# Substitutions in a minibinder against a Thoeris anti-defense 2-like protein

The site examined on this Thoeris anti-defense 2-like domain-containing protein mixes nonpolar side chains with acidic and basic ones across strands, helices and loops. A binder must fit this uneven surface while compensating for the water it displaces from polar groups.

Target sequence, possibly one domain of the protein: MKKYIGTKQIEAEPMTLGEACSKGLVKSEIEENESYKLGYHTRTEYGYESWSPKKLFEESYREVKEETPICFGDAIDVLKQGGAIRRKGWNGKGLMVFKQVPAHIESDVIPKMQSLPQSAKDLILKGKGFIDYTSQCLIYNENTGRADSWVPSISDVFAEDWEIVK

Starting 84-residue helical minibinder: SELRREMKAFIKEQAAEMIRRYDELSESELKRASERVFEETMRRFKPERKREGITGKEFFEIREEAMRELWKEHNEEEERRRRQ

This is the structural model for those sequences.
Amino acid sequence: MKKYIGTKQIEAEPMTLGEACSKGLVKSEIEENESYKLGYHTRTEYGYESWSPKKLFEESYREVKEETPICFGDAIDVLKQGGAIRRKGWNGKGLMVFKQVPAHIESDVIPKMQSLPQSAKDLILKGKGFIDYTSQCLIYNENTGRADSWVPSISDVFAEDWEIVK
Amino acid sequence: SELRREMKAFIKEQAAEMIRRYDELSESELKRASERVFEETMRRFKPERKREGITGKEFFEIREEAMRELWKEHNEEEERRRRQ
């Protein structure tokens, strides 16, 4: 059998097994001494509702948090969606990270670019005559306007103090 | 309504340890803890329940509400601790 990973978000709220049974989310055959069991009332985007035991649910899902802090994986998703991120540990220095979108620059634009020295323009025009910018990240300082290239360190990758910049 | 509030608060107090240790306790330990909470609540409010006519169904509803609230509060507290 092939392996699959779930890709859809789900809505959920804390609910005991006892409450789930009384609401018709599970079989009504549960015993009263099992009604204490913790779990989640779940709803899919298509409106299917069910109940999942606490351990099973928490192993399969994590809360989508808009406020922060978030892990690096969530921060990368924000970058992919065009958002900005920063570390709480950067102590309010006005730093934020953006993902640049890929861009194709045609030969008629290259002479007009302010970001390249003339020698680079001449060499590129002699060759392929275009620029294919791939995805890159910038770290931007709100206080100075400075932008630098950014690559996450290992500590950035495992950090859990990422924030969404609003 | 005042009695229901008092019963709910008592259940939350009695069940706090069971919720805090939910992932540490075995199934048999959780069942026994749940039974103890029920028994203690029934004993504590026996005169009031008899006077007010609290049905078994009403008691079950109060317990479920108490457990849900307690668990939500526990999750929120754990969240605050992780942010520290």

All structures and effects here come from structure prediction, with no measurement of binding. Each round modifies the best design so far, called the reference. The first reference is the starting design, which cannot be placed reliably on the target. All substitutions are in the binder.

Round 1. E61D, E64A and K72E shorten one acid, remove another and reverse a charge in helix 3, where the original contacts are unknown. Together they leave predicted affinity about unchanged, and the reference stays. The variant's placement is also uncertain, so individual effects cannot be read.

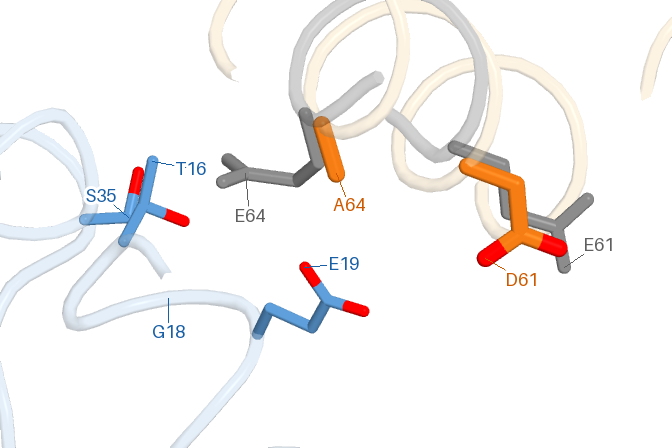
E64A and E61D with target Thr16, Gly18, Glu19 and Ser35, showing old side chains in gray, new ones in orange and target residues in blue. In every panel, a dashed line is a polar contact in that particular model; a bond that most other predictions lack is treated as absent in the text.

Round 2. E64A alone trims a helix 3 glutamate with no assignable partner to a methyl side chain. It is predicted to underperform the reference. No dependable binding mode emerges to explain the decline.

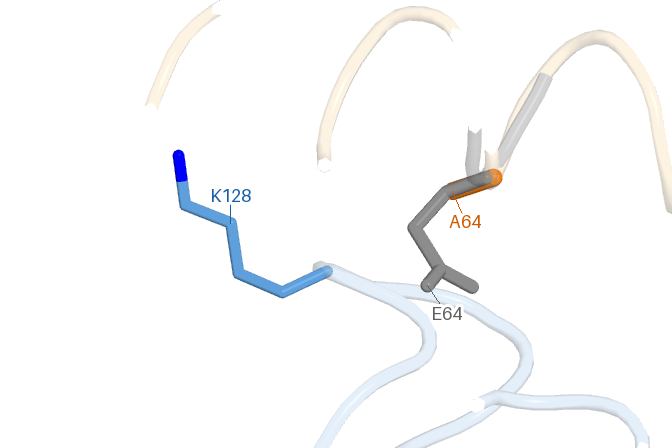
E64A with target Lys128, the reference superposed on the variant's pose.

Round 3. D23R replaces a short helix 1 acid, whose contacts are unresolved, with a long basic residue. The variant is predicted to bind less avidly than the reference. Its orientation is too uncertain to implicate any particular charge pair.

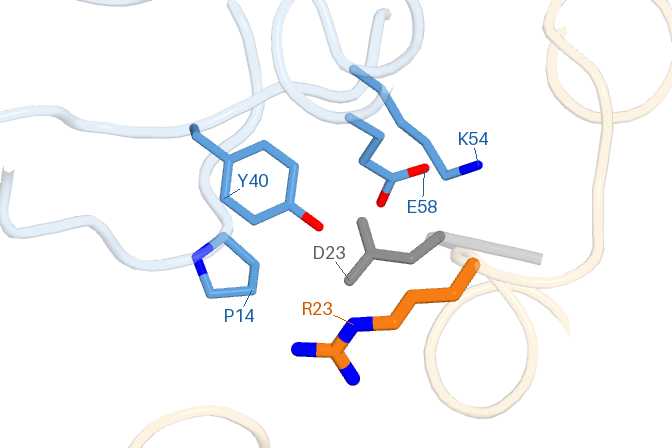
D23R with target Pro14, Tyr40, Lys54 and Glu58, the reference superposed on the variant's pose.

Round 4. Y22R removes an aromatic ring from helix 1, and E64Y adds one to helix 3; neither original residue has known partners. The pair decreases predicted affinity. Without a reliable complex, the cause remains open.

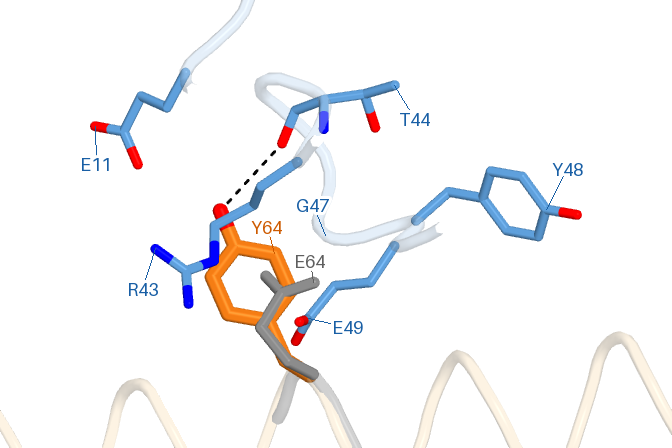
E64Y with target Glu11, Arg43, Tyr48 and Glu49, the reference overlaid on the variant's pose.

Round 5. L30M exchanges a branched helix 2 residue of undetermined contacts for a more flexible nonpolar one. The substitution falls below the reference in predicted binding. The interface remains undefined and offers no explanation.

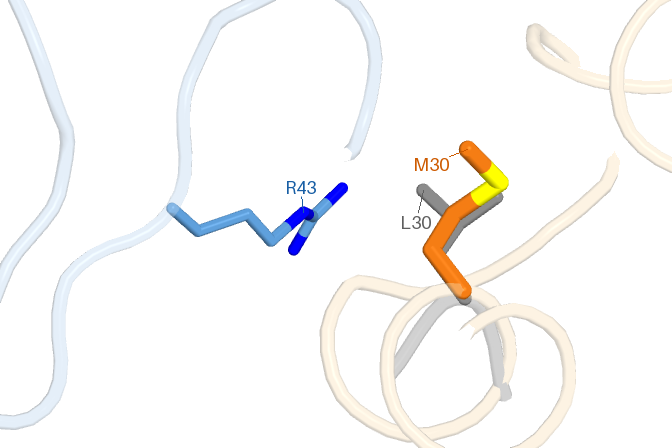
L30M with target Arg43, the reference overlaid on the variant's pose.

Round 6. K31N removes a positive charge from helix 2, and M67A removes nonpolar bulk from helix 3, both at positions with unresolved contacts. The variant is expected to bind less avidly than the reference. It has no trustworthy placement, and the two effects cannot be separated.

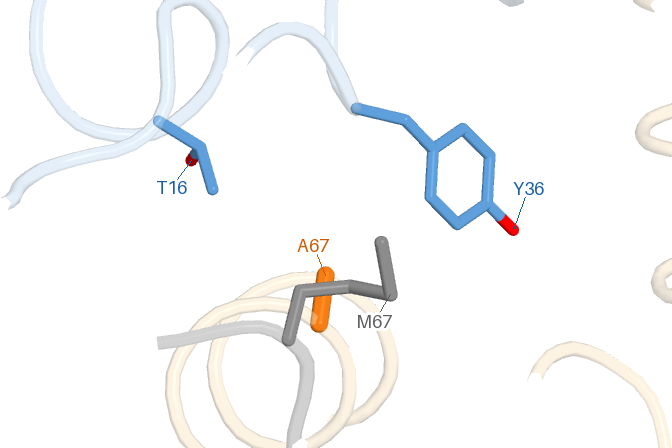
M67A with target Thr16 and Tyr36.

Round 7. E35M replaces a helix 2 acid, its partners unknown, with a nonpolar chain of similar length. The change lowers computed affinity. The binder's placement is again too uncertain to show why.

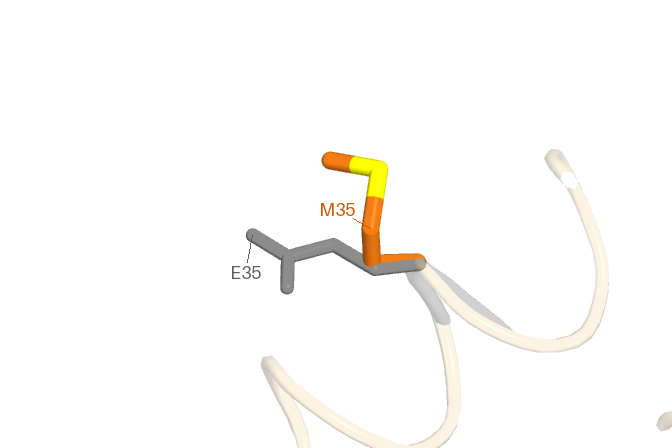
E35M, the reference superposed on the variant's pose, with no target residue near enough to draw.

Round 8. R63F and E64A replace adjacent charged residues in helix 3, neither with assignable contacts, by nonpolar ones. The set is predicted to outperform the reference by a wide margin and is carried forward. The binder now has a defined position, with Ala64 against target Gly18 and Phe63 grazing target Ser35. Alanine plausibly lets the helix approach the glycine closely. Since E64A alone is unfavorable in round 2, R63F makes the difference in that background, although its slight contact does not explain so large a gain.

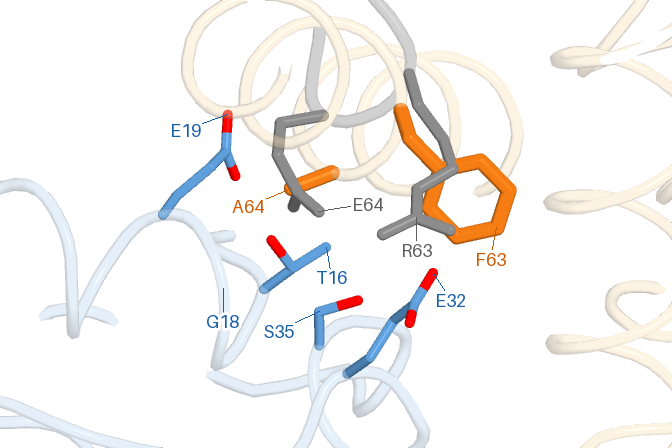
E64A and R63F with target Thr16, Gly18, Glu19, Glu32 and Ser35.

Round 9. Y22V in helix 1 accompanies L30A and R32E in helix 2. Binder Tyr22 rests against target Tyr36, Leu38 and Lys54 and hydrogen bonds to the Leu38 backbone; binder Leu30 meets Tyr36, while Arg32 has no stable partner. The variant is predicted to bind far less avidly than the reference. It loses its defined position on the target. Valine supplies neither tyrosine's ring nor its hydroxyl, making Y22V a plausible cause, though it is not tested alone.

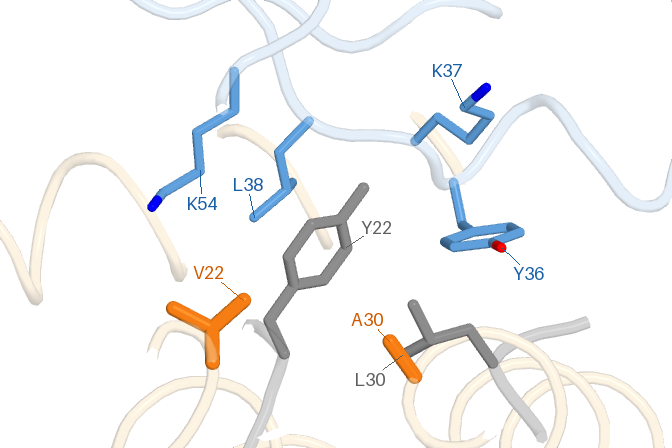
Y22V and L30A with target Tyr36, Lys37, Leu38 and Lys54.

Round 10. L30K and S34A alter two helix 2 residues that lie against target Tyr36. Predicted affinity is essentially unaltered, and the reference stays. Both new residues keep that contact, lysine presumably through its hydrocarbon stem. Binder Met67 gains contact with Tyr36 as Met18 loses it, and binder Glu27 loses its salt bridge to target Lys37. These shifts may roughly balance.

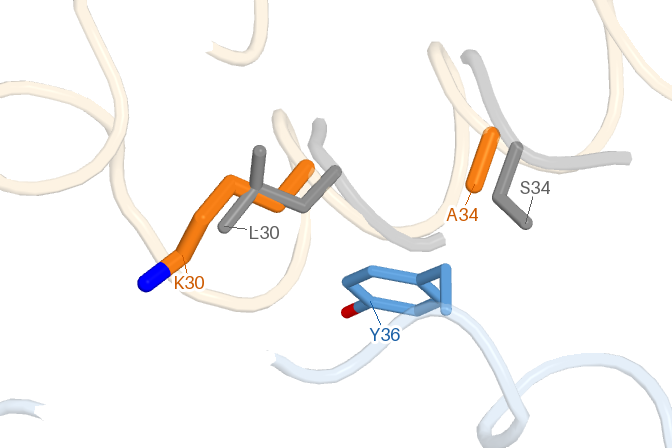
L30K and S34A with target Tyr36.

Round 11. F63P puts proline into helix 3 in place of the ring that grazes target Ser35. The substitution is predicted to underperform the reference. Binder Pro63 and Met67 reach target Tyr36 while Met18 leaves it; binder Ala64 meets target Glu19, and binder Lys31 pairs with target Glu31. These contacts do not explain the decline. Proline lacks a backbone amide hydrogen and may destabilize the helix.

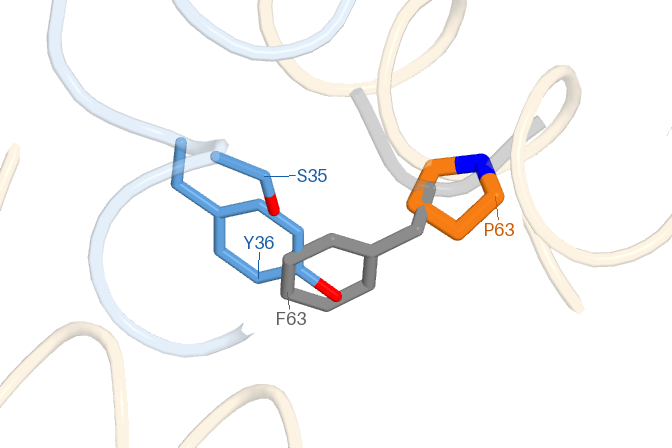
F63P with target Ser35 and Tyr36.

Round 12. K72E reverses the charge of a helix 3 residue resting on target Pro14. The variant is predicted to bind more avidly and becomes the reference. Glu72 keeps the proline contact, binder Met67 gains target Tyr36, and binder Glu65 comes near the like-charged target Glu19. Either side chain can offer methylene groups to proline, so the benefit may be indirect, perhaps a small adjustment in how the helix sits.

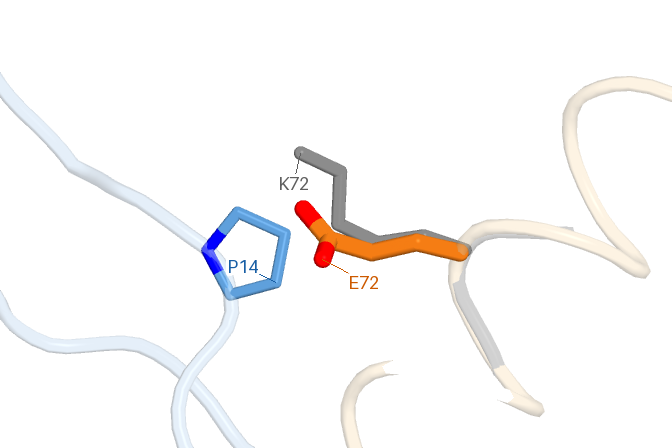
K72E with target Pro14.

Round 13. L70A and W71N shrink neighboring helix 3 residues. Leu70 has no persistent target contact, whereas Trp71 spans target Pro14, Leu38, Gly39, Tyr40 and Lys54. The pair sharply decreases predicted affinity. Asn71 reaches only Leu38, and Ala70 stays off the interface. Loss of the broad indole surface is the likely cause, although Leu70 could also support the binder's fold.

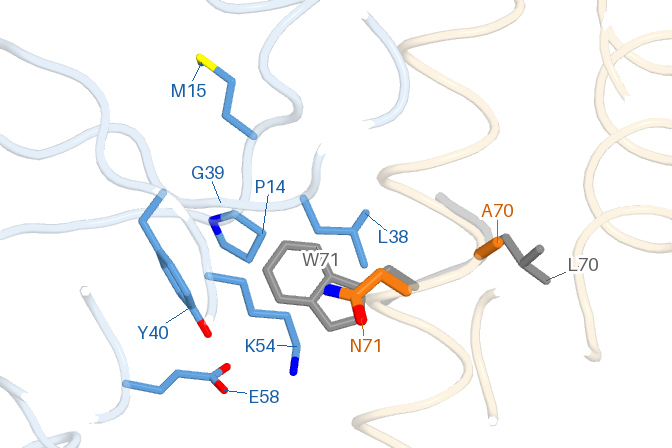
W71N and L70A with target Pro14, Leu38, Gly39, Tyr40 and Lys54.

Round 14. F38I in helix 2 joins G56R and E61D in helix 3. Binder Phe38 and Gly56 have no consistent partners, and Glu61 only brushes target Ser22. The set outperforms the reference in predicted binding and is carried forward. Arg56 lies along target Glu32 and forms a salt bridge with it, Ile38 lightly touches the same residue, and Asp61 hydrogen bonds to Ser22. Binder Phe63 also gains target Tyr36. The new polar pairs plausibly help, but no substitution is isolated.

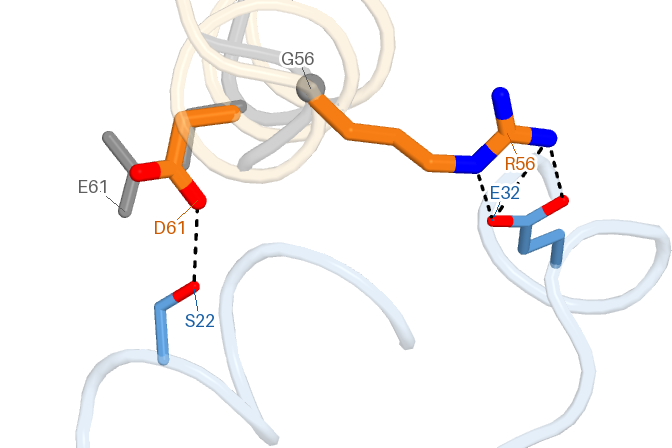
E61D and G56R with target Ser22 and Glu32.

Round 15. E27Q and I38H alter helix 2, where Glu27 forms a salt bridge with target Lys37 and Ile38 skims target Glu32. The variant is expected to bind less avidly than the reference. Gln27 only brushes target Tyr36 and Lys37, and His38 has no lasting contact. Binder Phe60 gains target Gly18 and Ser35, and binder Glu65 meets target Glu19. The lost salt bridge may contribute, but round 10 loses it without net cost, so His38 may also matter.

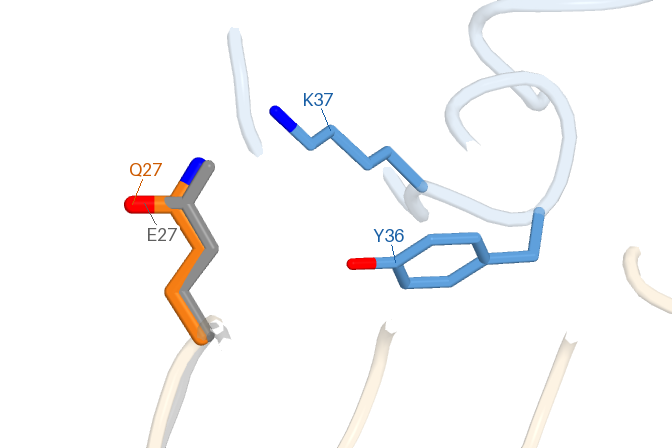
E27Q with target Tyr36 and Lys37.

Round 16. R56A, A64I and E72K all fall in helix 3. Arg56 pairs with target Glu32, Ala64 sits on target Gly18 with a backbone hydrogen bond to target Thr16, and Glu72 touches target Pro14. Together the substitutions greatly decrease computed affinity. Ala56 and Lys72 hold no stable contacts, and Ile64 meets target Gly18 and Glu19 without the hydrogen bond. Binder Asp61, Phe63 and Arg68 lose target Ser22, Tyr36 and Pro14, respectively. Binder Trp71 gains target Met15 and a hydrogen bond to the Gly39 backbone, while binder Glu79 nears the like-charged target Glu63. Isoleucine may displace the helix, but the lost salt bridge and the reversal of round 12 probably contribute too.

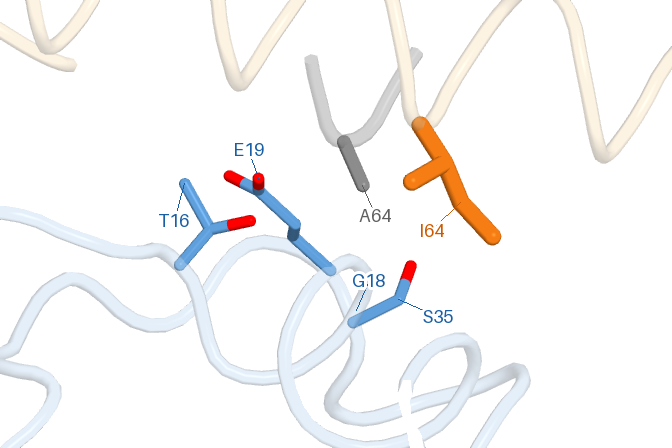
A64I with target Thr16, Gly18, Glu19 and Ser35.

The best design is the round 14 variant, carrying F38I, G56R, E61D, R63F, E64A and K72E. It is predicted to bind far better than the start, with a confidently modelled interface.

Final sequence: SELRREMKAFIKEQAAEMIRRYDELSESELKRASERVIEETMRRFKPERKREGITRKEFFDIFAEAMRELWEEHNEEEERRRRQ

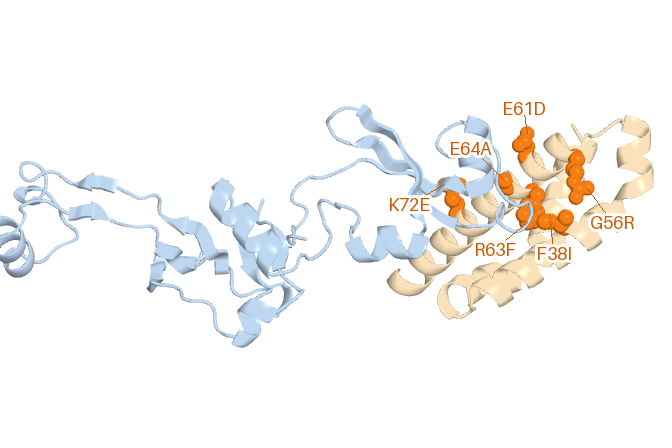
The final complex, with the target pale blue, the binder pale orange and side chains that differ from the start as orange spheres.

The predictions favor a binder with two aromatic anchors: Trp71 across target Pro14, Leu38, Gly39, Tyr40 and Lys54, and Tyr22 against target Tyr36 and Leu38, hydrogen bonded to the latter's backbone. They also favor Phe63 combined with a small Ala64 facing target Gly18. Binder Met18, Leu30, Ser34, Phe63 and Met67 gather around target Tyr36, with lysine at 30 and alanine at 34 tolerated together.

Around this center, the preferred model pairs binder Arg56 and Arg68 with target Glu32 and Glu19, and binder Asp23, Glu27 and Glu79 with target Lys54, Lys37 and Lys65, respectively. Binder Asp61 hydrogen bonds to target Ser22, and glutamate is preferred to lysine at binder position 72. The predictions argue against proline at 63 and, on the evidence of combined substitutions only, against shrinking either aromatic anchor, enlarging residue 64 or removing the charges at 27 and 56.